# Minibinder replacements against an AraC family regulator

A cysteine near the start of a helix, with two more cysteines close by, marks this site on an AraC family transcriptional regulator from a Bacteroidota bacterium. The binder is a helical miniprotein of 64 residues. All structures here are computed, and each verdict on binding rests on a predicted score for the interface, with nothing measured.

Target sequence, possibly one domain of the protein: MNYSMNEYKTIYLQDMLCNCCKRLLQMLLKEDNIEYIKVDMGTIVFSLDVDNETINTFLKKNKFKQIEDKNKIIVEQIKIAVIELVHYANNNNSIIRNSDYLMEKIGKSYQQLSNIFSEHEDQTLEKFIIAHKIEKSKRLLIQNELTLSEIAFQMGYSSVQYLSNQFKKTTGQTVSEFKKMENPNIKALDEI

Starting binder: MSIEELSEEEVIERLERLIERIGYNFKSAVKGMTLEQLRKILKVLSKGEHTKDEVKFLFRLIRR

Predicted structure:
């Protein structure tokens, strides 16, 4: 359902990059008796009946950072979409191209998304997506339930060799070196 | 009894049990956190199922 700007207030939040953030927001809103229409990763949708002072007090009390700049909102939406596709979607990387998902979800051409991301982040959109796929690959390697070939397929790589090259390029370690580590370096989703 | 009524020891005990089932290191995670922060985490983690990544992110979000 698309929410009309004239009928609802949508608040965009920085650094709300996991499903547990949704539960945190829902819990905090309930504790303050603030009604909401919807909470998703990085967004809260309010009825127009909820005044701005109530919203602003809630955000300040809980130290949430609201994003108002249109391009910074798009960057956050890109990050959320990449996390959804790579970490939360089963096998979607093997079926849906990353660019197609991002364009459909955000409603901008891939070139526009790439340009906006590069202007606001220290890396390209392509490098960001690769970094997330490699971090997911680390998690799958630790689980030790899939072969390297199956991981490459699930992450949308054309071959084991391509995954292995990207893994080494991104982490500085081979897959074999990573698997031998007693305390492997796993980045949190907001650190990527 | 609501989570707000739990003693510090009860909050820590419940949180330790929840986090250790997921395989997350409790002592590292709670270092330097206030009781109020730990209660918030416990309230979130007491509902639903959570991945290790989600727990890790929640601690980082609330700690800041």
């Amino acid at each position: 359902m698309n929410y009309s700007m004239n009928e609802y207030k949508t608040i965009y939040l920085q650094d709300m990059l996991c499903n547990c953030c949704k539960r945190l927001l829902q819990m905090l809103l309930k504790e303050d008796n603030i009604e909401y229409i919807k909470v998703d990763m990085g967004t809260i949708v309010f009825s127009l009946d909820v005044d701005n002072e109530t919203i602003n007090t809630f955000l300040k009390k809980n130290k949430f950072k609201q994003i108002e700049d249109k391009n910074k909102i798009i960057v956050e939406q890109i990050k959320i979409a990449v996390i959804e596709l790579v970490h939360y979607a089963n096998n979607n990387n093997s079926i849906i191209r990353n660019s197609d998902y991002l364009m459909e979800k955000i409603g901008k051409s891939y070139q526009q998304l790439s340009n906006i991301f590069s202007e606001h982040e220290d890396q390209t959109l392509e490098k960001f997506i690769i970094a997330h796929k490699i971090e997911k690959s680390k998690r799958l390697l630790i689980q030790n339930e899939l072969t390297l070939s199956e991981i490459a397929f699930q992450m949308g790589y054309s071959s084991v060799q391509y995954l292995s090259n990207q893994f080494k390029k991104t982490t500085g370690q081979t897959v074999s070196e990573f698997k031998k580590m007693e305390n492997p370096n796993i980045k949190a989703l907001d650190e990527i | 009894m609501s989570i707000e009524e739990l003693s510090e020891e009860e909050v820590i005990e419940r949180l330790e049990r929840l986090i250790e089932r997921i395989g997350y290191n409790f002592k590292s995670a709670v270092k330097g956190m206030t009781l109020e922060q730990l209660r918030k985490i416990l309230k979130v983690l007491s509902k639903g199922e959570h991945t290790k990544d989600e727990v890790k992110f929640l601690f980082r979000l609330i700690r800041r």

That cysteine is the target's C20. The binder's second helix initially lies against target L24 and M27, while its third runs past C20, R139 and the stretch from I186 to E191. Each mutant is compared with the parent, meaning the best design so far.

## The third helix and its neighbours

The first mutant, D to Q at position 53, scores above the starting design. In the third helix, the aspartate packed against target R139 and formed a salt bridge with it. Glutamine gives up the charge pair but hydrogen bonds to the backbone of target E135 and packs against E135, R139, I186 and L189. The longer, neutral side chain seems to suit this mix of polar and greasy groups. This mutant becomes the parent.

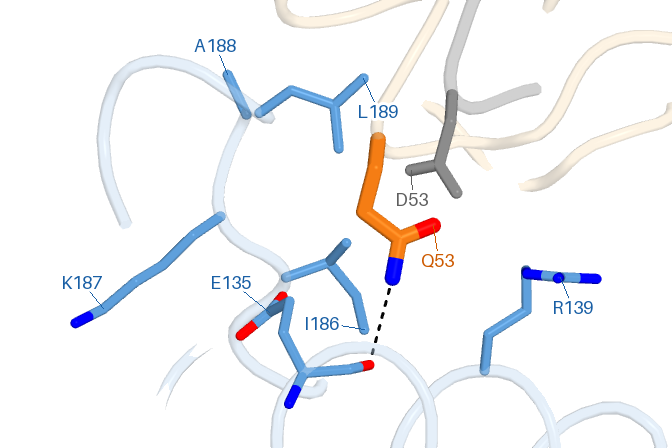
D to Q at position 53 beside target E135, R139 and I186 to L189, with the old side chain gray, the new one orange and target residues blue. Throughout, dashed lines are the polar contacts of just the one model drawn; a bond that most other predictions lack is treated as absent in the text.

Combining E to K at position 54, L to V at position 61 and R to L at position 64 gives a score far below the parent. Binder E54 hydrogen bonded to target Y88, L61 packed against target M16, and the terminal R64 paired with target D15. The mutant has no reliable modelled pose, and the blame cannot be divided among the three replacements.

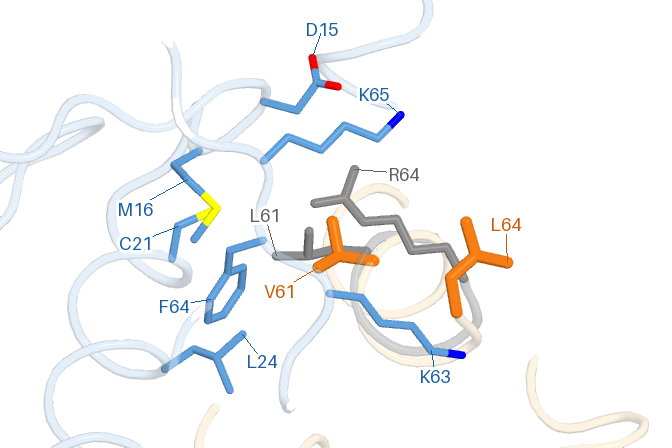
L to V at position 61 and R to L at position 64, overlaid on the earlier pose near target D15, M16, L24 and K63.

With Q to V at position 53, the score falls below the parent's. The model cannot place this binder with confidence. Valine is short, branched and unable to hydrogen bond through its side chain, so it probably cannot reproduce glutamine's link to the target E135 backbone.

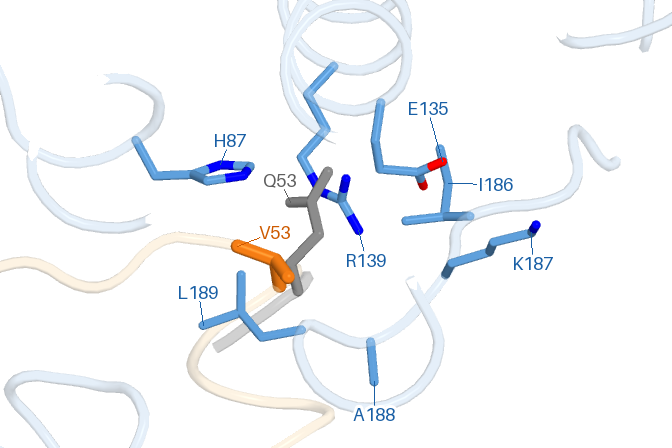
Q to V at position 53, with target E135, R139, I186 and L189.

The next mutant carries K to V at position 43, K to E at position 47 and Q to R at position 53, and it scores below the parent. In the second helix, V43 still touches target M27 but loses lysine's salt bridge to E31. Binder E47 only grazes target R23, where K47 made a backbone hydrogen bond. Binder R53 gains a salt bridge to target E135 and a hydrogen bond to H87, but no longer packs against R139. The new polar contacts apparently fail to offset the losses, though no single replacement is isolated.

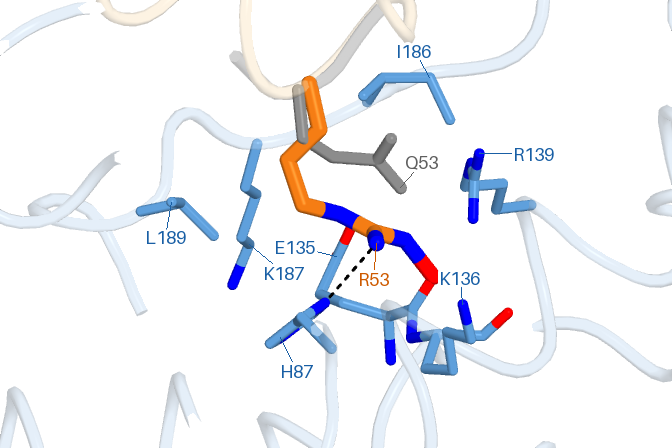
Q to R at position 53, with target H87, E135, R139, I186 and L189.

K to I at position 52 lifts the score above the parent's. Both side chains pack against target I186 from the third helix, and isoleucine is plausibly the better match for that hydrophobic partner. Next door, binder Q53 gains a hydrogen bond to target R139, while binder R64 loses its salt bridge to D15. The isoleucine is carried forward.

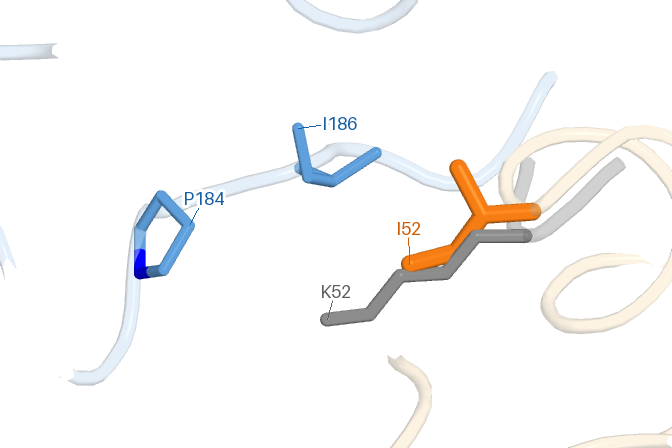
K to I at position 52, with target P184 and I186.

## The cysteine patch and the binder's loops

Together, K to E at position 47, G to V at position 48 and F to H at position 57 score above the parent. Binder K47 had little contact with target R23, whereas E47 now forms a salt bridge with it. In the following loop, V48 packs against target N19 and R23, where glycine had no lasting contact. In the third helix, H57 gives up phenylalanine's packing on target C18 and C21 but hydrogen bonds to D190 and the backbone of D15. Each change is chemically reasonable, but the credit belongs to the set, and all three enter the parent.

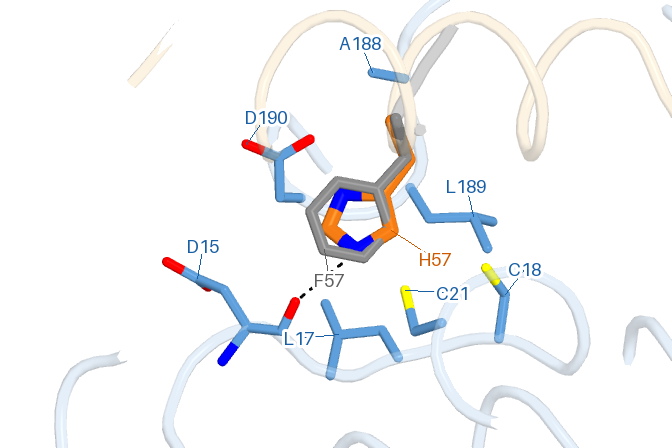
F to H at position 57, with target D15, L17, C18, C21, L189 and D190.

G to H at position 23 drops the score far below the parent's. This binder loop glycine has no persistent target contact, yet the mutant yields no dependable pose. The contacts do not explain this; perhaps the loop needs a backbone shape that glycine adopts most easily.

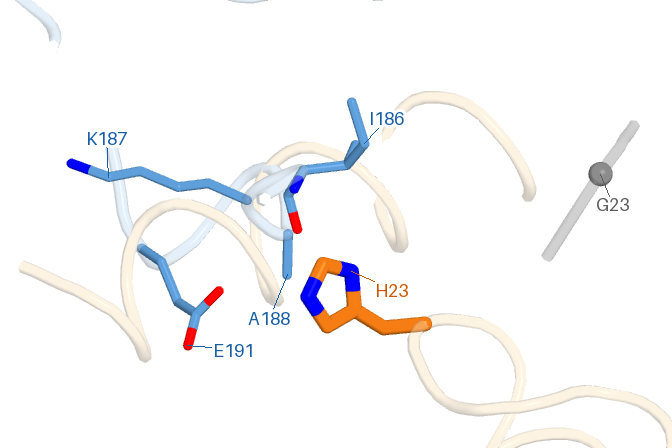
G to H at position 23, overlaid on the earlier pose, with target I186, K187, A188 and E191.

H to A at position 50 scores level with the parent. Either side chain only brushes target C20 from the loop, so the ring appears to contribute little in this pose. The parent keeps its histidine.

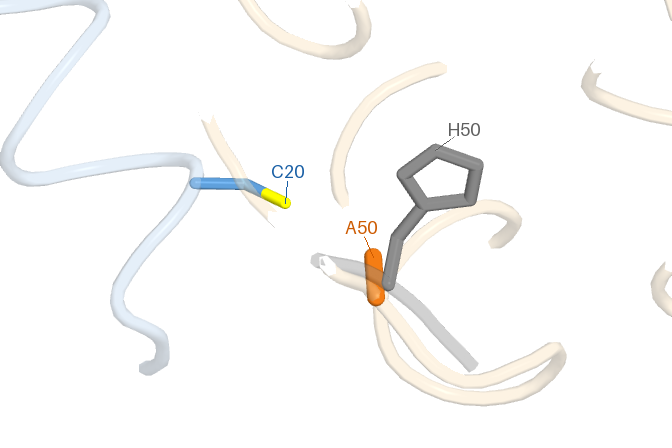
H to A at position 50, with target C20.

## Along the target's C-terminal stretch

The mutant with K to I at position 56 scores far below the parent. From the third helix, the lysine packs against target I186 and A188 and hydrogen bonds to the I186 backbone. Isoleucine lacks both the reach and the donor group, which may be why no convincing pose emerges.

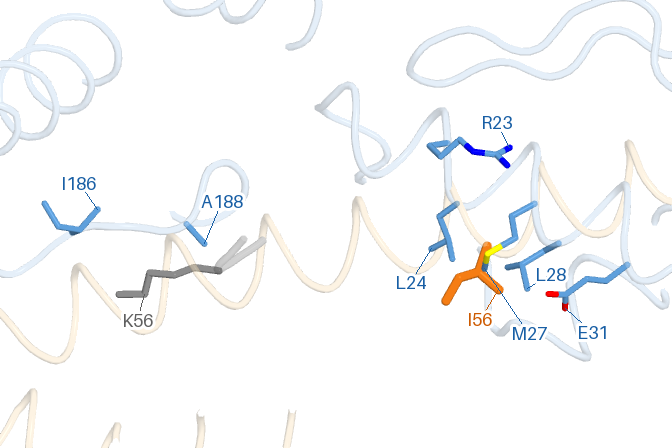
K to I at position 56, overlaid on the earlier pose, with target I186 and A188 as well as R23, L24, M27, L28 and E31.

T to E at position 51, Q to G at position 53 and K to F at position 56 jointly score far below the parent. Binder loop residue 51 trades packing on target R139 for a salt bridge to K136. Binder G53 loses glutamine's hydrogen bonds and nearly all its packing. Binder F56 still rests on target I186 and A188, but without the hydrogen bond. The losses at 53 and 56 are likely causes, consistent with the single replacements there.

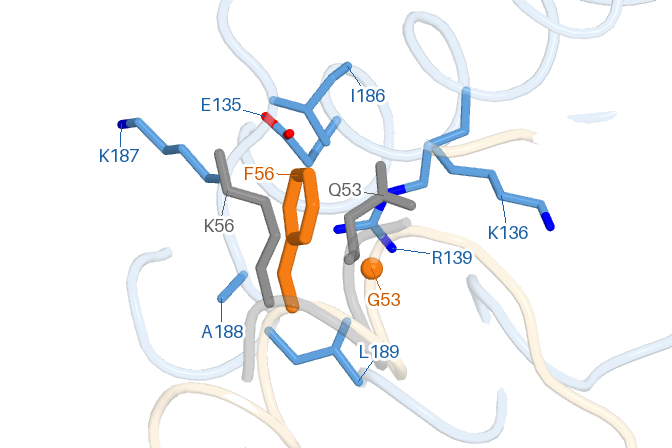
Q to G at position 53 and K to F at position 56, with target E135, R139 and I186 to L189.

For R to S at position 64, the score is far below the parent's. The binder's terminal arginine makes only glancing contact with target K63, yet the serine mutant has no trustworthy pose. So little contact cannot account for so large a drop.

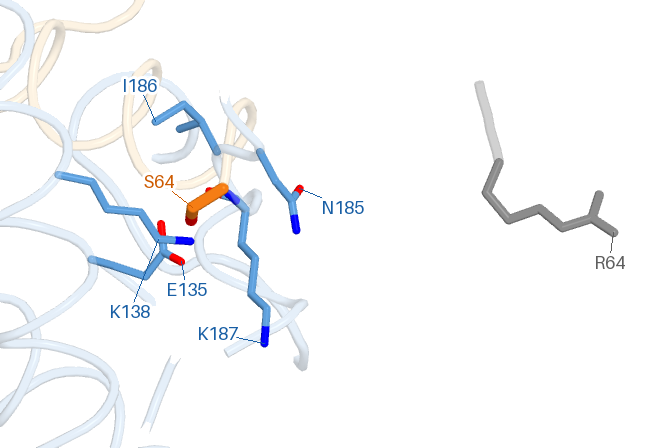
R to S at position 64, overlaid on the earlier pose, with target E135, K138 and N185 to K187.

R to K at position 60 scores below the parent. Lysine in this third-helix position keeps both salt bridges, to target D190 and E191, but loses the packing against E191. Charge alone seems insufficient, and arginine's broad, flat tip may cover the acidic pair better.

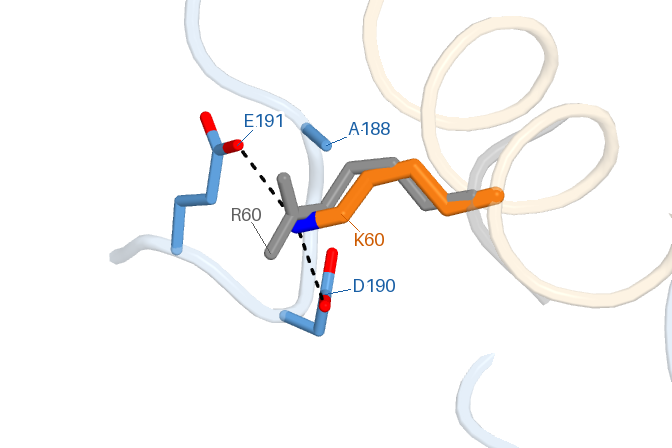
R to K at position 60, with target A188, D190 and E191.

## Around the cysteines and R139

Changing H to Q at position 57 puts the score below the parent's. Glutamine hydrogen bonds to the target backbone at D15, L189 and D190 and touches C18, but loses histidine's packing against D15 and L17. Binder Q53 also loses its hydrogen bond to target R139. A ring may fill this space better than a flexible amide.

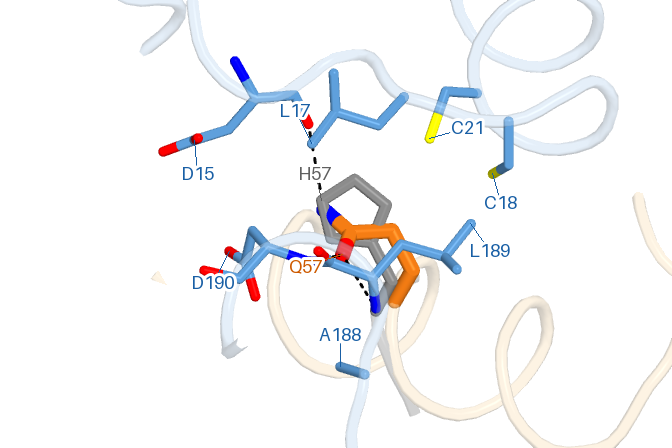
H to Q at position 57, with target D15, L17, C18, L189 and D190.

K to S at position 27, H to A at position 50 and L to F at position 58 leave the score about equal to the parent's. The two binder loop positions have little or no target contact before or after. In the third helix, F58 extends leucine's contact with target C20 to C21 and L24, while binder K40 loses its packing on target M27 and L28. These changes may cancel, and the parent stays.

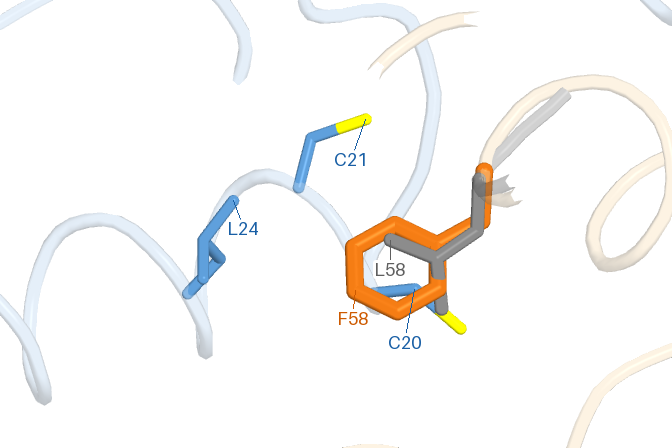
L to F at position 58, with target C20, C21 and L24.

A mutant with T to W at position 51, Q to E at position 53 and R to V at position 64 scores far below the parent. No pose is predicted with confidence. Tryptophan could crowd target R139, where threonine packed, and glutamate lacks the amide donor that glutamine offers the E135 backbone. Replacing binder R64 was also costly on its own, so the cause remains unresolved.

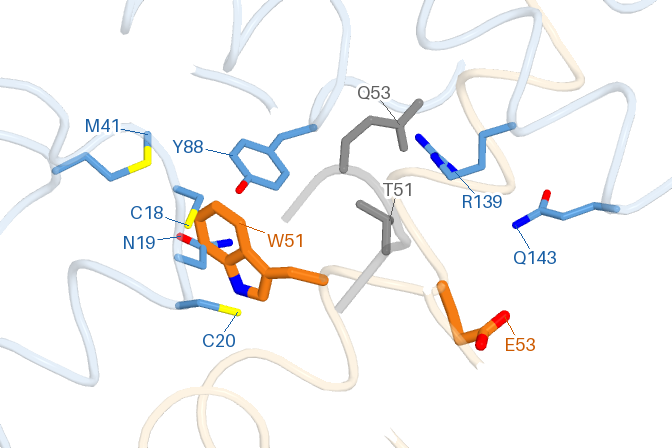
Q to E at position 53 and T to W at position 51, overlaid on the earlier pose, with target C18 to C20, Y88, R139 and Q143.

## What the target wants

The best design carries E47, V48, I52, Q53 and H57 as its replacements. It scores far above the start, with a confidently predicted interface.

Final binder: MSIEELSEEEVIERLERLIERIGYNFKSAVKGMTLEQLRKILKVLSEVEHTIQEVKHLFRLIRR

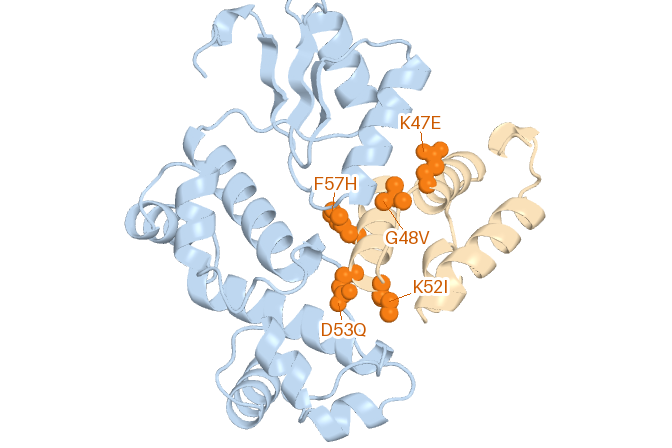
The final complex, with the target pale blue, the binder pale orange and side chains that differ from the start as orange spheres.

The predictions favor a third helix that combines packing with hydrogen bonds to the target's backbone. That means a hydrophobic residue at binder position 52 against I186, neutral glutamine at 53 between E135, R139 and L189, and lysine at 56 reaching the I186 backbone. Histidine is preferred to glutamine at 57, between D15 and D190, and arginine to lysine at 60, against D190 and E191.

An acid at 47 facing target R23 and valine at 48 are favored as part of a set with H57. Binder V44, L58, L61 and I62 cover target M16, C20 and L24, while K43 pairs with target E31 and E54 bonds to Y88, although none of these is tested alone. Position 50 tolerates alanine.

The predictions argue against valine at 53, isoleucine at 56, and replacing binder G23 or R64 just because they make little contact. Extra salt bridges or hydrogen bonds do not reliably raise the predicted score when existing packing is lost.